Designing a helical minibinder against a clostridial ribonuclease P protein

The site on this ribonuclease P protein component from Clostridia poses a mixed chemical problem. Aromatic rings lie exposed where a helix meets a sheet, with lysines and arginines around them, so a binder must cover a greasy surface while accommodating tyrosine hydroxyls, backbone groups and positive charge. All structures and changes in binding described here are computed predictions, and none has been measured.

Target sequence: MQLLPRRFRLKKKGDFKKTYYQGKSLANSYLVLYSFKRPENKESRLGFSVSKKVGKAVERNKIKRRLREAAKLHLHELKVPFDIIFIARPKIKGISFSDVEKNMVALLQRAHLLKKDE

Starting binder, a helical protein of 63 residues: EKSFEDYPESVQKMALGTAKILYERHGKNAEHWEEILDFLIDTADTKEEKEAYELALKILKNQ

In silico complex, binder last:
């Protein structure tokens, strides 16, 4: 199982914080999306967080892995250059991978972050 | 238990600033700012930062 390539990973805490404070946000029942335009970057970057209300570390890591997998399927469809953070909400427990992917894509579409929606 | 005035002044200022930003962006929508604050608490680099985010959460919950 391949990980998200390093150039597409949002890593620095300061970049997460800036995206949360200055970015746009949207939500559905399962996910919250934050996005912030980064004109200086050549690539869009993805960050993932899981609410502590979901469960303990093992469960949160499993869900975080599912988010990365779903996002990887759509990586090259993302508009550039944005920092994008997904937060998994507690209701995400017990839904299928297909539903995770559908809800992620739905938020990307609502946020106008997919190249197809130009 | 611990009141707002019992925190160090730096923590008080950071907590109020954080709560103000999140309230201005999300209003009383607890689902948004609770989840952001849970992330910020979990990833805080210092004890001061963590306390400030925890205090911000208390401030917003008491709206």
């Amino acid at each position: 199982m391949q990980l998200l390539p390093r150039r597409f990973r949002l890593k620095k805490k300061g970049d997460f914080k800036k995206t949360y404070y200055q970015g746009k946000s949207l939500a559905n029942s399962y996910l919250v999306l934050y996005s912030f335009k980064r004109p200086e970057n050549k690539e869009s970057r993805l960050g993932f967080s899981v609410s502590k209300k979901v469960g303990k570390a093992v469960e949160r890591n499993k869900i975080k892995r599912r988010l990365r997998e779903a996002a990887k399927l759509h990586l090259h469809e993302l508009k550039v250059p944005f920092d994008i953070i997904f937060i998994a909400r507690p209701k995400i427990k017990g839904i299928s991978f297909s539903d995770v992917e559908k809800n992620m894509v739905a938020l990307l579409q609502r946020a106008h972050l997919l190249k197809k929606d130009e | 238990e611990k009141s707002f005035e019992d925190y160090p002044e730096s923590v008080q200022k950071m907590a109020l600033g954080t709560a103000k930003i999140l309230y201005e962006r999300h209003g009383k929508n607890a689902e948004h700012w609770e989840e952001i604050l849970d992330f910020l608490i979990d990833t805080a680099d210092t004890k001061e930062e963590k306390e400030a985010y925890e205090l911000a959460l208390k401030i917003l919950k008491n709206q």

Every replacement is in the binder, and each mutant is compared with the best design so far, called the parent.

The first mutant changes histidine 26 to threonine. The histidine, on helix 1, lies against target Tyr34 and hydrogen-bonds to it. In the prediction, the replacement appears to be neutral, and the parent stays. Threonine only grazes the ring, which suggests that the original contact contributes little in this pose.

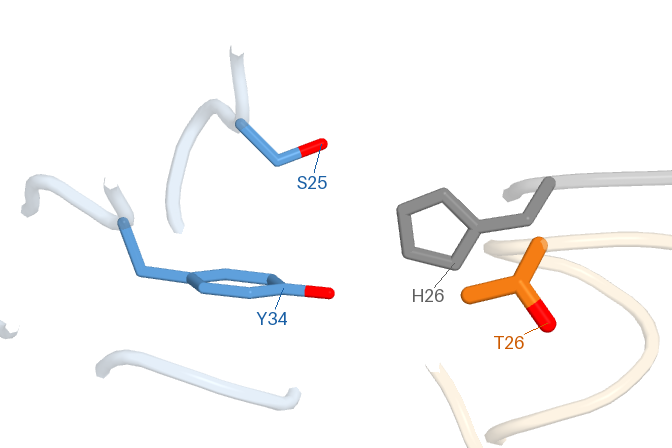
Histidine 26 to threonine near target Ser25 and Tyr34, with the old side chain gray, the new one orange and target residues blue. Each close-up shows one of several predicted models, with close polar atoms joined by dashes; the text follows the consensus of the predictions, so the two can differ.

Next come glutamate 35 to aspartate and glutamate 49 to proline. Glu35, on helix 2, rests on target Ile87, while Glu49, on helix 3, forms a salt bridge with target Lys13. As a result of the pair, predicted affinity decreases. No reliable binding pose emerges. Aspartate has less reach, and proline removes a charge and may distort its helix, so either could be responsible.

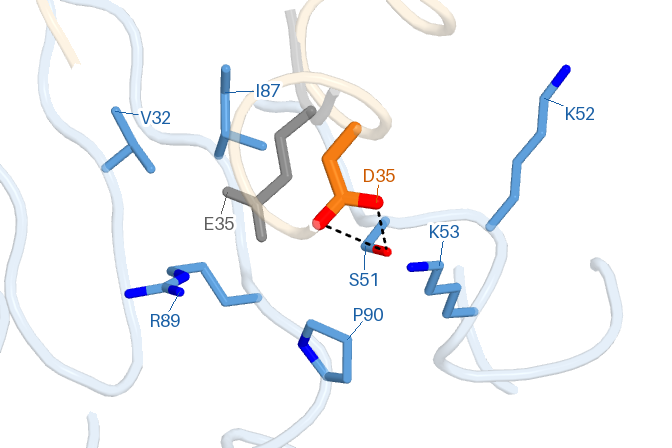
Glutamate 35 to aspartate, with target Val32, Ile87 and Arg89.

Another mutant combines histidine 26 to phenylalanine, isoleucine 36 to valine and phenylalanine 39 to histidine. His26 touches target Tyr34; on helix 2, Ile36 contacts target Tyr20 and Tyr34, and Phe39 sits against target Phe16, Tyr20 and Ser49. Together these changes increase the binder's predicted affinity, making this the new parent. Phe26 stays on Tyr34, Val36 keeps only Tyr20, and His39 retains the old ring's partners while adding a hydrogen bond to Tyr20. Binder Leu40 also reaches Tyr20, though the Glu49 salt bridge goes. A polar ring and a smaller neighbor plausibly suit this tyrosine, but no single replacement can be credited.

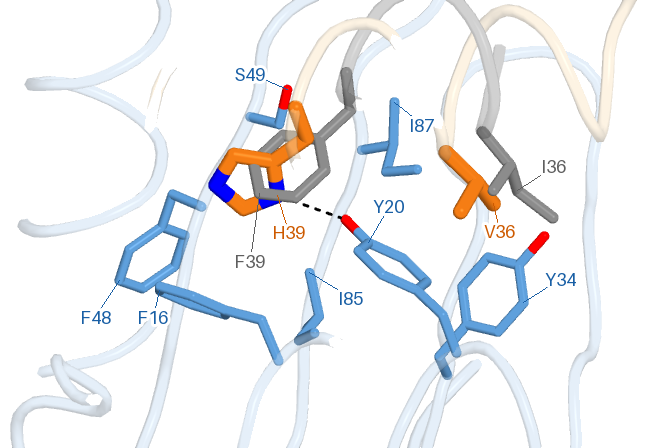
Phenylalanine 39 to histidine and isoleucine 36 to valine, with target Phe16, Tyr20, Tyr34 and Ser49.

On this parent, one mutant changes isoleucine 21 to glutamine, glutamate 35 to histidine and leucine 40 to proline. Ile21 touches target Tyr21, Glu35 lies on target Ile87 and pairs with target Arg89, and Leu40 covers target Lys17, Tyr20 and Tyr21. By calculation, the combination appears to compromise binding severely. The complex has no dependable pose. Proline within helix 2 is an obvious suspect, although hydrophobic surface and a salt bridge are sacrificed too.

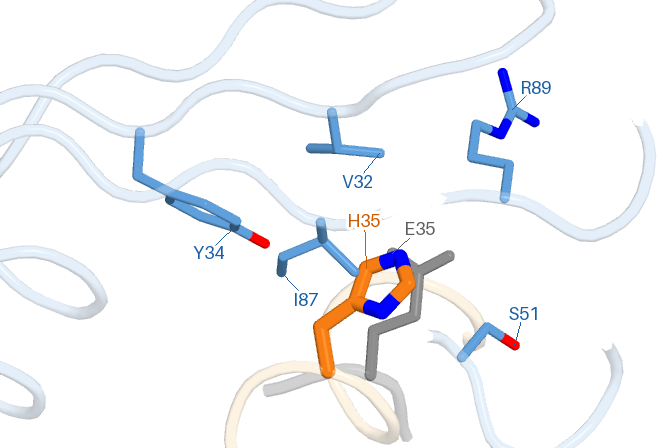
Glutamate 35 to histidine, with target Ile87 and Arg89.

Leucine 22 to methionine comes with histidine 39 to methionine and tyrosine 53 to serine. Leu22 leans on target Tyr21, His39 hydrogen-bonds to target Tyr20, and Tyr53 brushes target Lys17 and Tyr21. With these replacements, predicted affinity falls sharply. The binder finds no convincing placement. Methionine cannot reproduce the histidine's ring or hydrogen bond, which may be part of the cause.

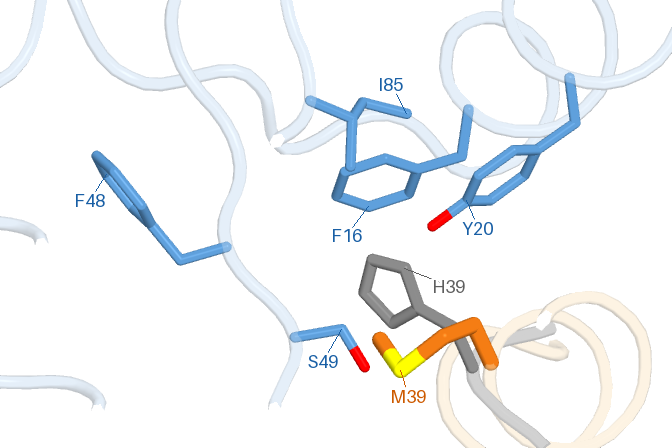
Histidine 39 to methionine, laid onto the parent's pose, with target Phe16, Tyr20 and Ser49.

The following mutant changes histidine 32 to tryptophan and tyrosine 53 to lysine. Both old residues are peripheral, His32 skimming target Tyr34 and Arg89, and Tyr53 skimming target Lys17 and Tyr21. The pair greatly decreases the binder's modelled affinity. The pose is uncertain, and the loss of such faint contacts does not explain the result.

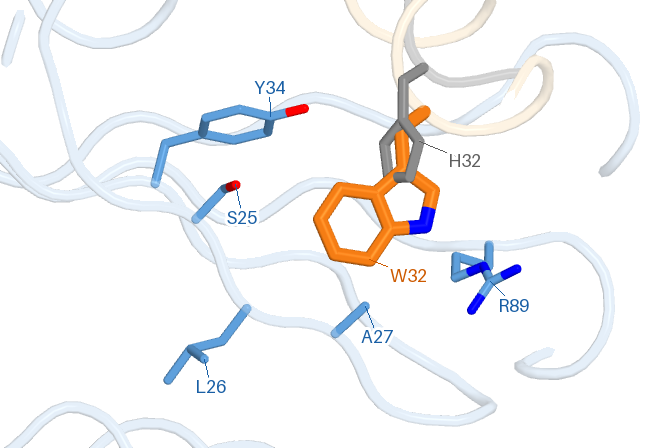
Histidine 32 to tryptophan, with target Ser25, Tyr34 and Arg89.

Then come phenylalanine 26 to histidine and valine 36 to alanine. Phe26 rests on target Tyr34, and Val36 on target Tyr20. In the model, these replacements appear to boost binding greatly, and the mutant becomes the parent. Ala36 touches both tyrosines and makes a backbone hydrogen bond to Tyr34. His26 now hydrogen-bonds to target Ser25 and the Tyr20 backbone, unlike the same histidine in the starting design. Binder Thr18 gains a hydrogen bond to target Tyr21 and Leu22 reaches Tyr20, while Glu35 loses its salt bridge. My inference is that alanine lets the helices settle closer, where histidine can use its polar atoms, though the two effects are not separated.

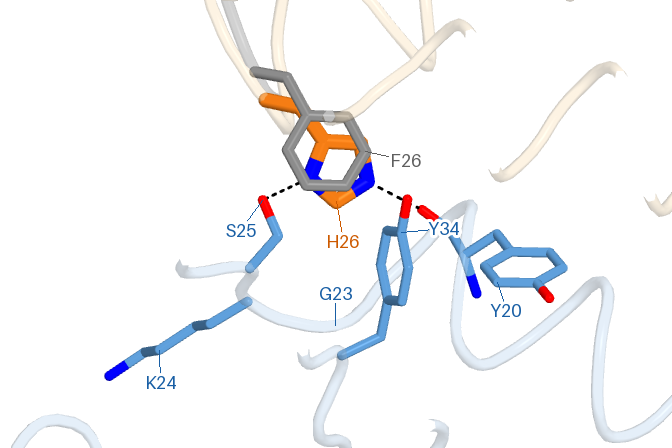
Phenylalanine 26 to histidine, with the old binder laid onto the new pose, near target Tyr20, Ser25 and Tyr34.

From here, a mutant changes alanine 36 to glycine and histidine 39 to glutamine. Ala36 contacts target Tyr20 and Tyr34, and His39 target Phe16, Tyr20 and Ser49. As a result of the pair, computed affinity decreases. Glycine keeps the backbone hydrogen bond but loses the packing. Glutamine gives up Phe16 and the hydrogen bond to Tyr20, reaching target Ile87 and the Val50 backbone instead. The aromatic patch is probably less well covered.

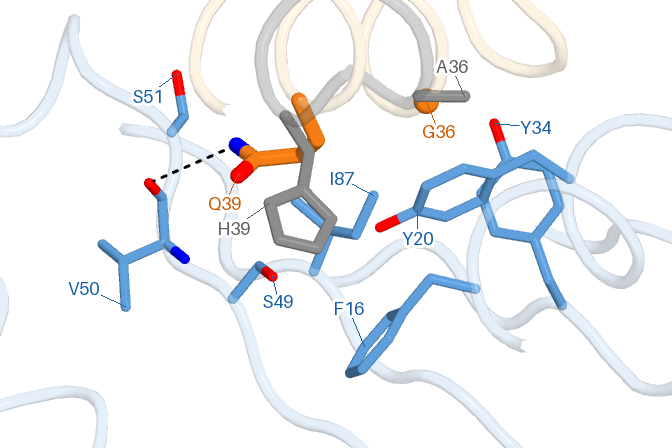
Histidine 39 to glutamine and alanine 36 to glycine, with target Phe16, Tyr20, Tyr34 and Val50.

Helix 1 next receives threonine 18 to leucine, arginine 25 to glutamate and histidine 26 to phenylalanine. Thr18 hydrogen-bonds to target Tyr21, Arg25 to that residue's backbone, and His26 to target Ser25 and the Tyr20 backbone. These changes markedly lower the binder's predicted affinity. Leu18 and Phe26 still pack, but Glu25 hardly reaches target Gly23, and those hydrogen bonds all vanish. Packing alone seems a poor substitute here.

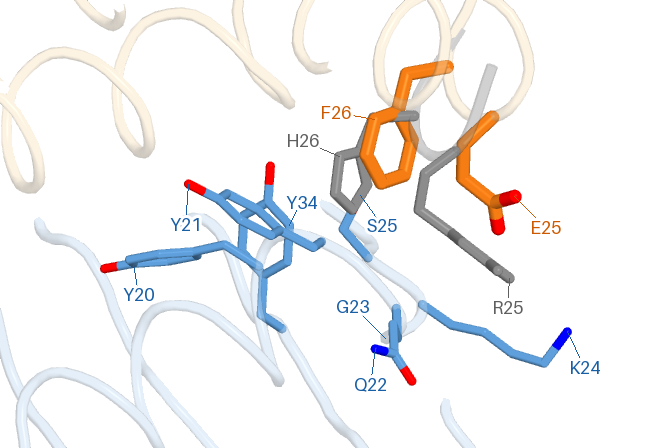
Histidine 26 to phenylalanine and arginine 25 to glutamate, with target Tyr20, Tyr21, Gly23 and Ser25.

Isoleucine 21 to alanine is paired with alanine 36 to glutamine. Ile21 lies on target Tyr21, and Ala36 against target Tyr20 and Tyr34. In the calculation, the pair appears to compromise binding badly. No trustworthy pose results. Glutamine may be too large for its space, while alanine offers Tyr21 less cover.

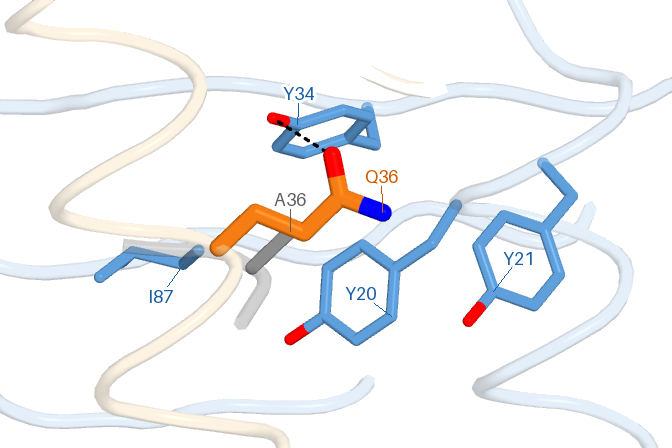
Alanine 36 to glutamine, with target Tyr20 and Tyr34.

Another mutant carries isoleucine 21 to leucine, glutamate 31 to glutamine and leucine 40 to phenylalanine. The old residues touch, respectively, target Tyr21, target Arg89, and target Lys17 and Tyr20. With these replacements, expected affinity drops steeply. Each keeps its partners, and Phe40 adds Tyr21, but binder Glu35 loses a hydrogen bond to target Ser51 and His26 its packing on target Ser25. The larger ring may shift the binder, though these contacts hardly account for so large a loss.

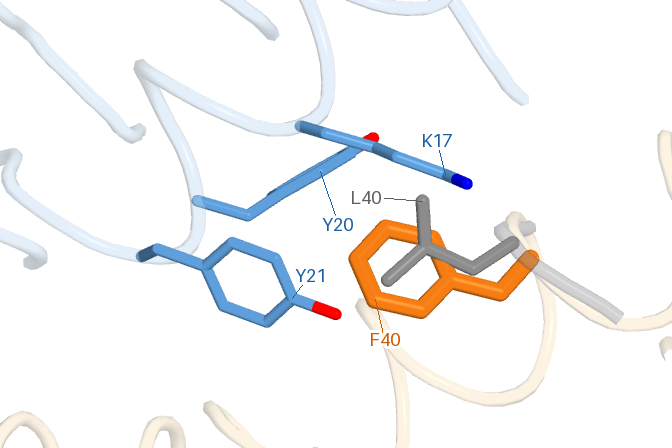
Leucine 40 to phenylalanine, with target Lys17, Tyr20 and Tyr21.

Alanine 36 to leucine is made alone, at the methyl group that meets target Tyr20 and Tyr34. This change strongly decreases the binder's predicted affinity. Leucine touches both rings, but the backbone hydrogen bond disappears, and binder Leu22, Arg25 and His26 each lose packing. The extra bulk probably props the binder away from the surface.

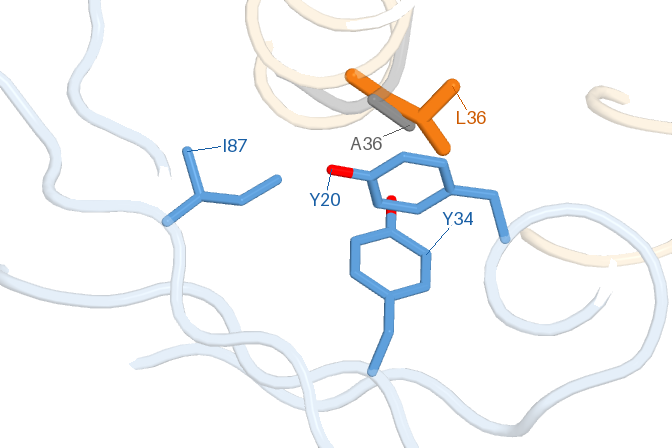
Alanine 36 to leucine, with target Tyr20, Tyr34 and Ile87.

Threonine 18 to aspartate, isoleucine 21 to leucine and threonine 43 to glutamine come together. Thr18 and Ile21 contact target Tyr21, while Thr43 touches target Lys13 and shares a backbone hydrogen bond with it. As modelled, the set appears to weaken binding. Asp18 and Leu21 keep Tyr21, and the aspartate adds a salt bridge to target Lys17. Gln43 reaches target Phe16 but loses its hydrogen bond, and binder Leu22 leaves target Tyr20. Added charge pairing apparently fails to offset the altered fit.

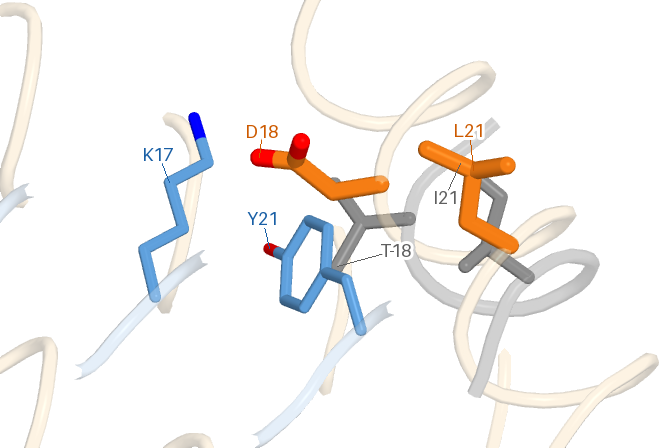
Threonine 18 to aspartate and isoleucine 21 to leucine, with target Lys17 and Tyr21.

Arginine 25 to leucine is another lone replacement. The arginine lies along target Gln22 and Gly23 and hydrogen-bonds to the Tyr21 backbone. As a result of the change, predicted affinity decreases greatly. Leucine merely rests on Tyr21, and binder Leu22 and His26 lose packing. Arginine likely caps the end of the target helix, donating to an exposed carbonyl as neither leucine nor glutamate can.

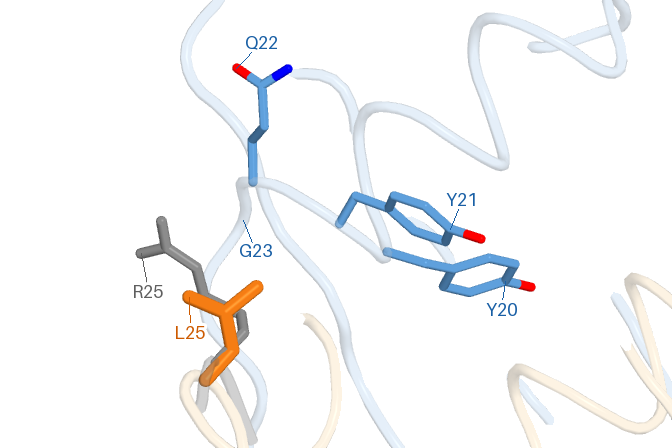
Arginine 25 to leucine, with target Tyr21, Gln22 and Gly23.

Leucine 40 to phenylalanine returns, now with tyrosine 53 to histidine. Leu40 contacts target Lys17 and Tyr20, while Tyr53 just grazes target Lys17 and Tyr21. The pair sharply reduces the binder's computed affinity. His53 makes no lasting contact. Phe40 again adds Tyr21, and again binder His26 and Thr43 lose packing. The repetition points toward crowding by phenylalanine, without isolating it.

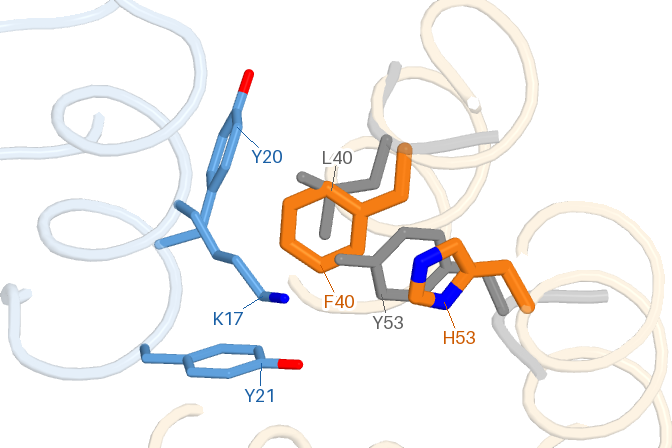
Leucine 40 to phenylalanine and tyrosine 53 to histidine, with target Lys17, Tyr20 and Tyr21.

A further mutant has histidine 26 to phenylalanine, alanine 36 to arginine and aspartate 42 to asparagine. His26 hydrogen-bonds to target Ser25 and the Tyr20 backbone, Ala36 meets target Tyr20 and Tyr34, and Asp42 pairs with target Lys52. In the prediction, these appear to compromise binding heavily. No pose is well defined. Arginine probably cannot fit at 36, and the other replacements remove hydrogen-bonding atoms and a complementary charge.

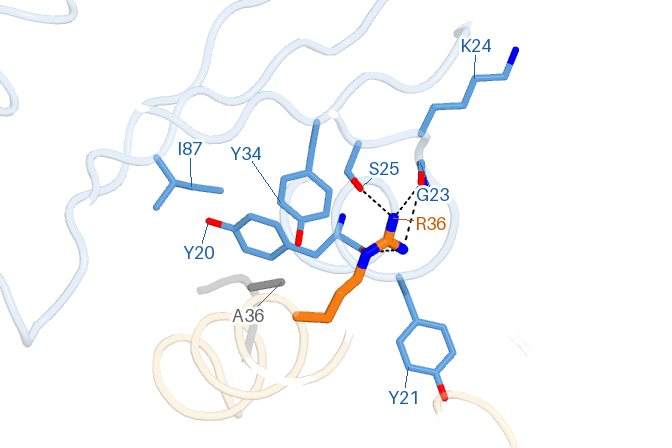
Alanine 36 to arginine, with target Tyr20, Tyr34 and Ile87.

Glutamate 31 to glutamine is then combined with alanine 36 to leucine and histidine 39 to glutamine. Glu31 touches target Arg89, Ala36 target Tyr20 and Tyr34, and His39 target Phe16, Tyr20 and Ser49. With this combination, modelled affinity decreases. Leu36 again lacks the backbone hydrogen bond and Gln39 leaves Phe16. The loss is milder than with leucine alone, perhaps because Gln31 makes a backbone hydrogen bond with Arg89 and Gln39 bonds to Ser49.

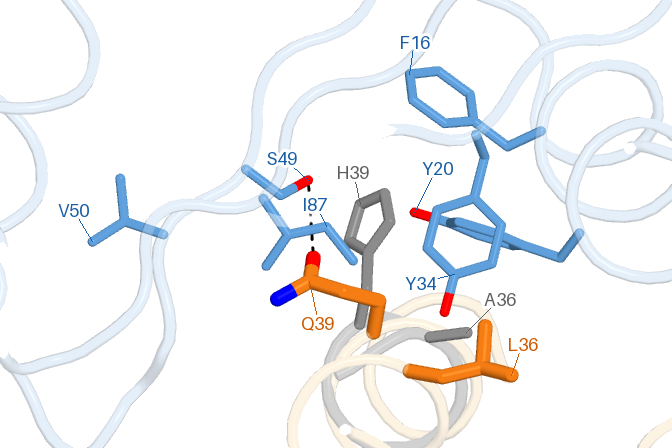
Histidine 39 to glutamine and alanine 36 to leucine, with target Phe16, Tyr20, Tyr34 and Ser49.

Alanine 36 to phenylalanine accompanies leucine 40 to glutamine. Both old residues lie on target Tyr20, with Ala36 also meeting target Tyr34 and Leu40 target Lys17. These changes cut the binder's predicted affinity drastically. The model gives no secure pose, plausibly because one replacement overfills a tight space and the other makes a greasy contact polar.

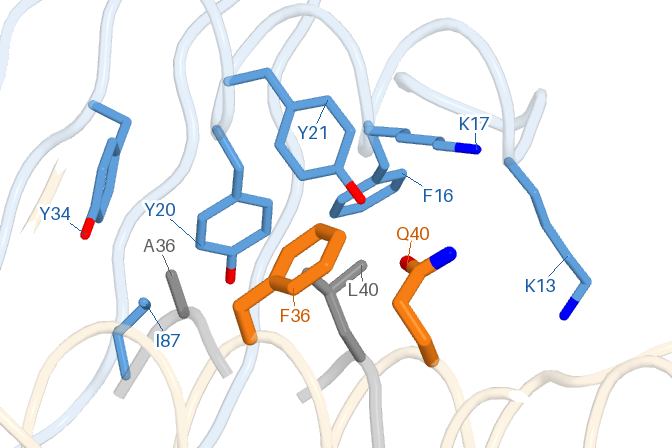
Alanine 36 to phenylalanine and leucine 40 to glutamine, with target Lys17, Tyr20 and Tyr34.

Histidine 32 to arginine is made alone. The histidine runs along target Ser25, Leu26 and Ala27, hydrogen-bonding to Ser25, with a backbone hydrogen bond to target Tyr34. By calculation, the replacement appears to boost binding, and it is kept. Arg32 retains the Leu26 and Tyr34 contacts and bonds to the Ser25 backbone, despite approaching the like charge of target Arg110. A long, flexible donor may suit this strand, though the contacts change too little to say.

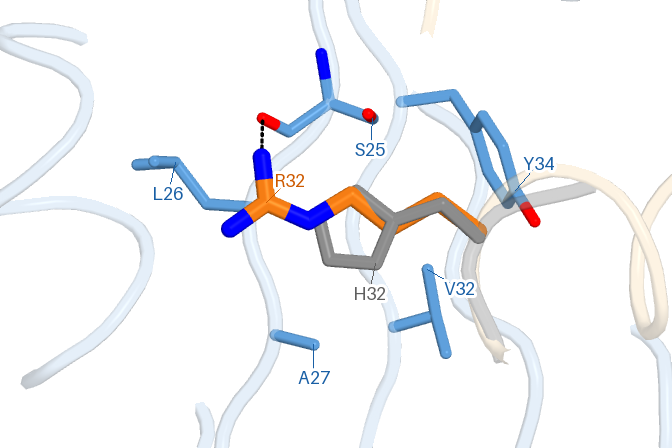
Histidine 32 to arginine, with target Ser25, Leu26, Ala27 and Tyr34.

That mutant is the best design overall, with a confidently modelled interface and predicted binding far better than the start. It carries histidine 32 to arginine, isoleucine 36 to alanine and phenylalanine 39 to histidine.

Final binder: EKSFEDYPESVQKMALGTAKILYERHGKNAERWEEALDHLIDTADTKEEKEAYELALKILKNQ

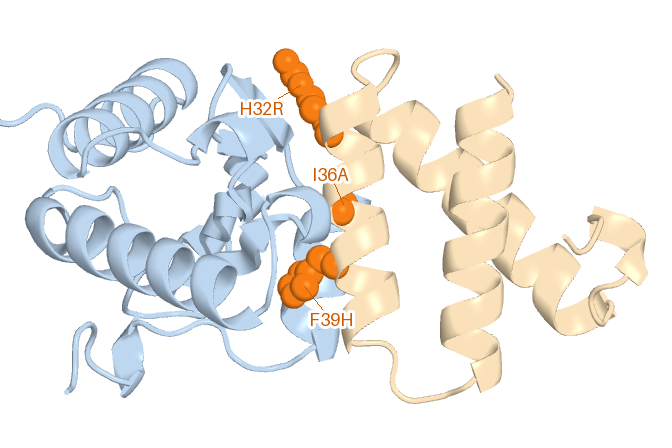
The final complex, with the target pale blue, the binder pale orange and side chains that differ from the start as orange spheres.

For this target, the predictions favor a close fit over Tyr20 and Tyr34, bordered by hydrogen bonds. Single replacements give the firmest guidance: at binder position 36, alanine over leucine; at 25, arginine reaching the target helix's backbone; and at 32, arginine along the neighboring strand. Combined replacements more tentatively favor histidines at 26 and 39, threonine at 18, and aliphatic residues at 21, 22 and 40 against target Tyr20 and Tyr21. Binder Glu34, Asp42 and Asp45 pair with target Lys53, Lys52 and Lys13 at the rim, although their individual value is untested. The predictions discourage bulk at 36 and probably at 40, prolines within helices, and trading backbone-directed hydrogen bonds for hydrophobic contact or an extra salt bridge.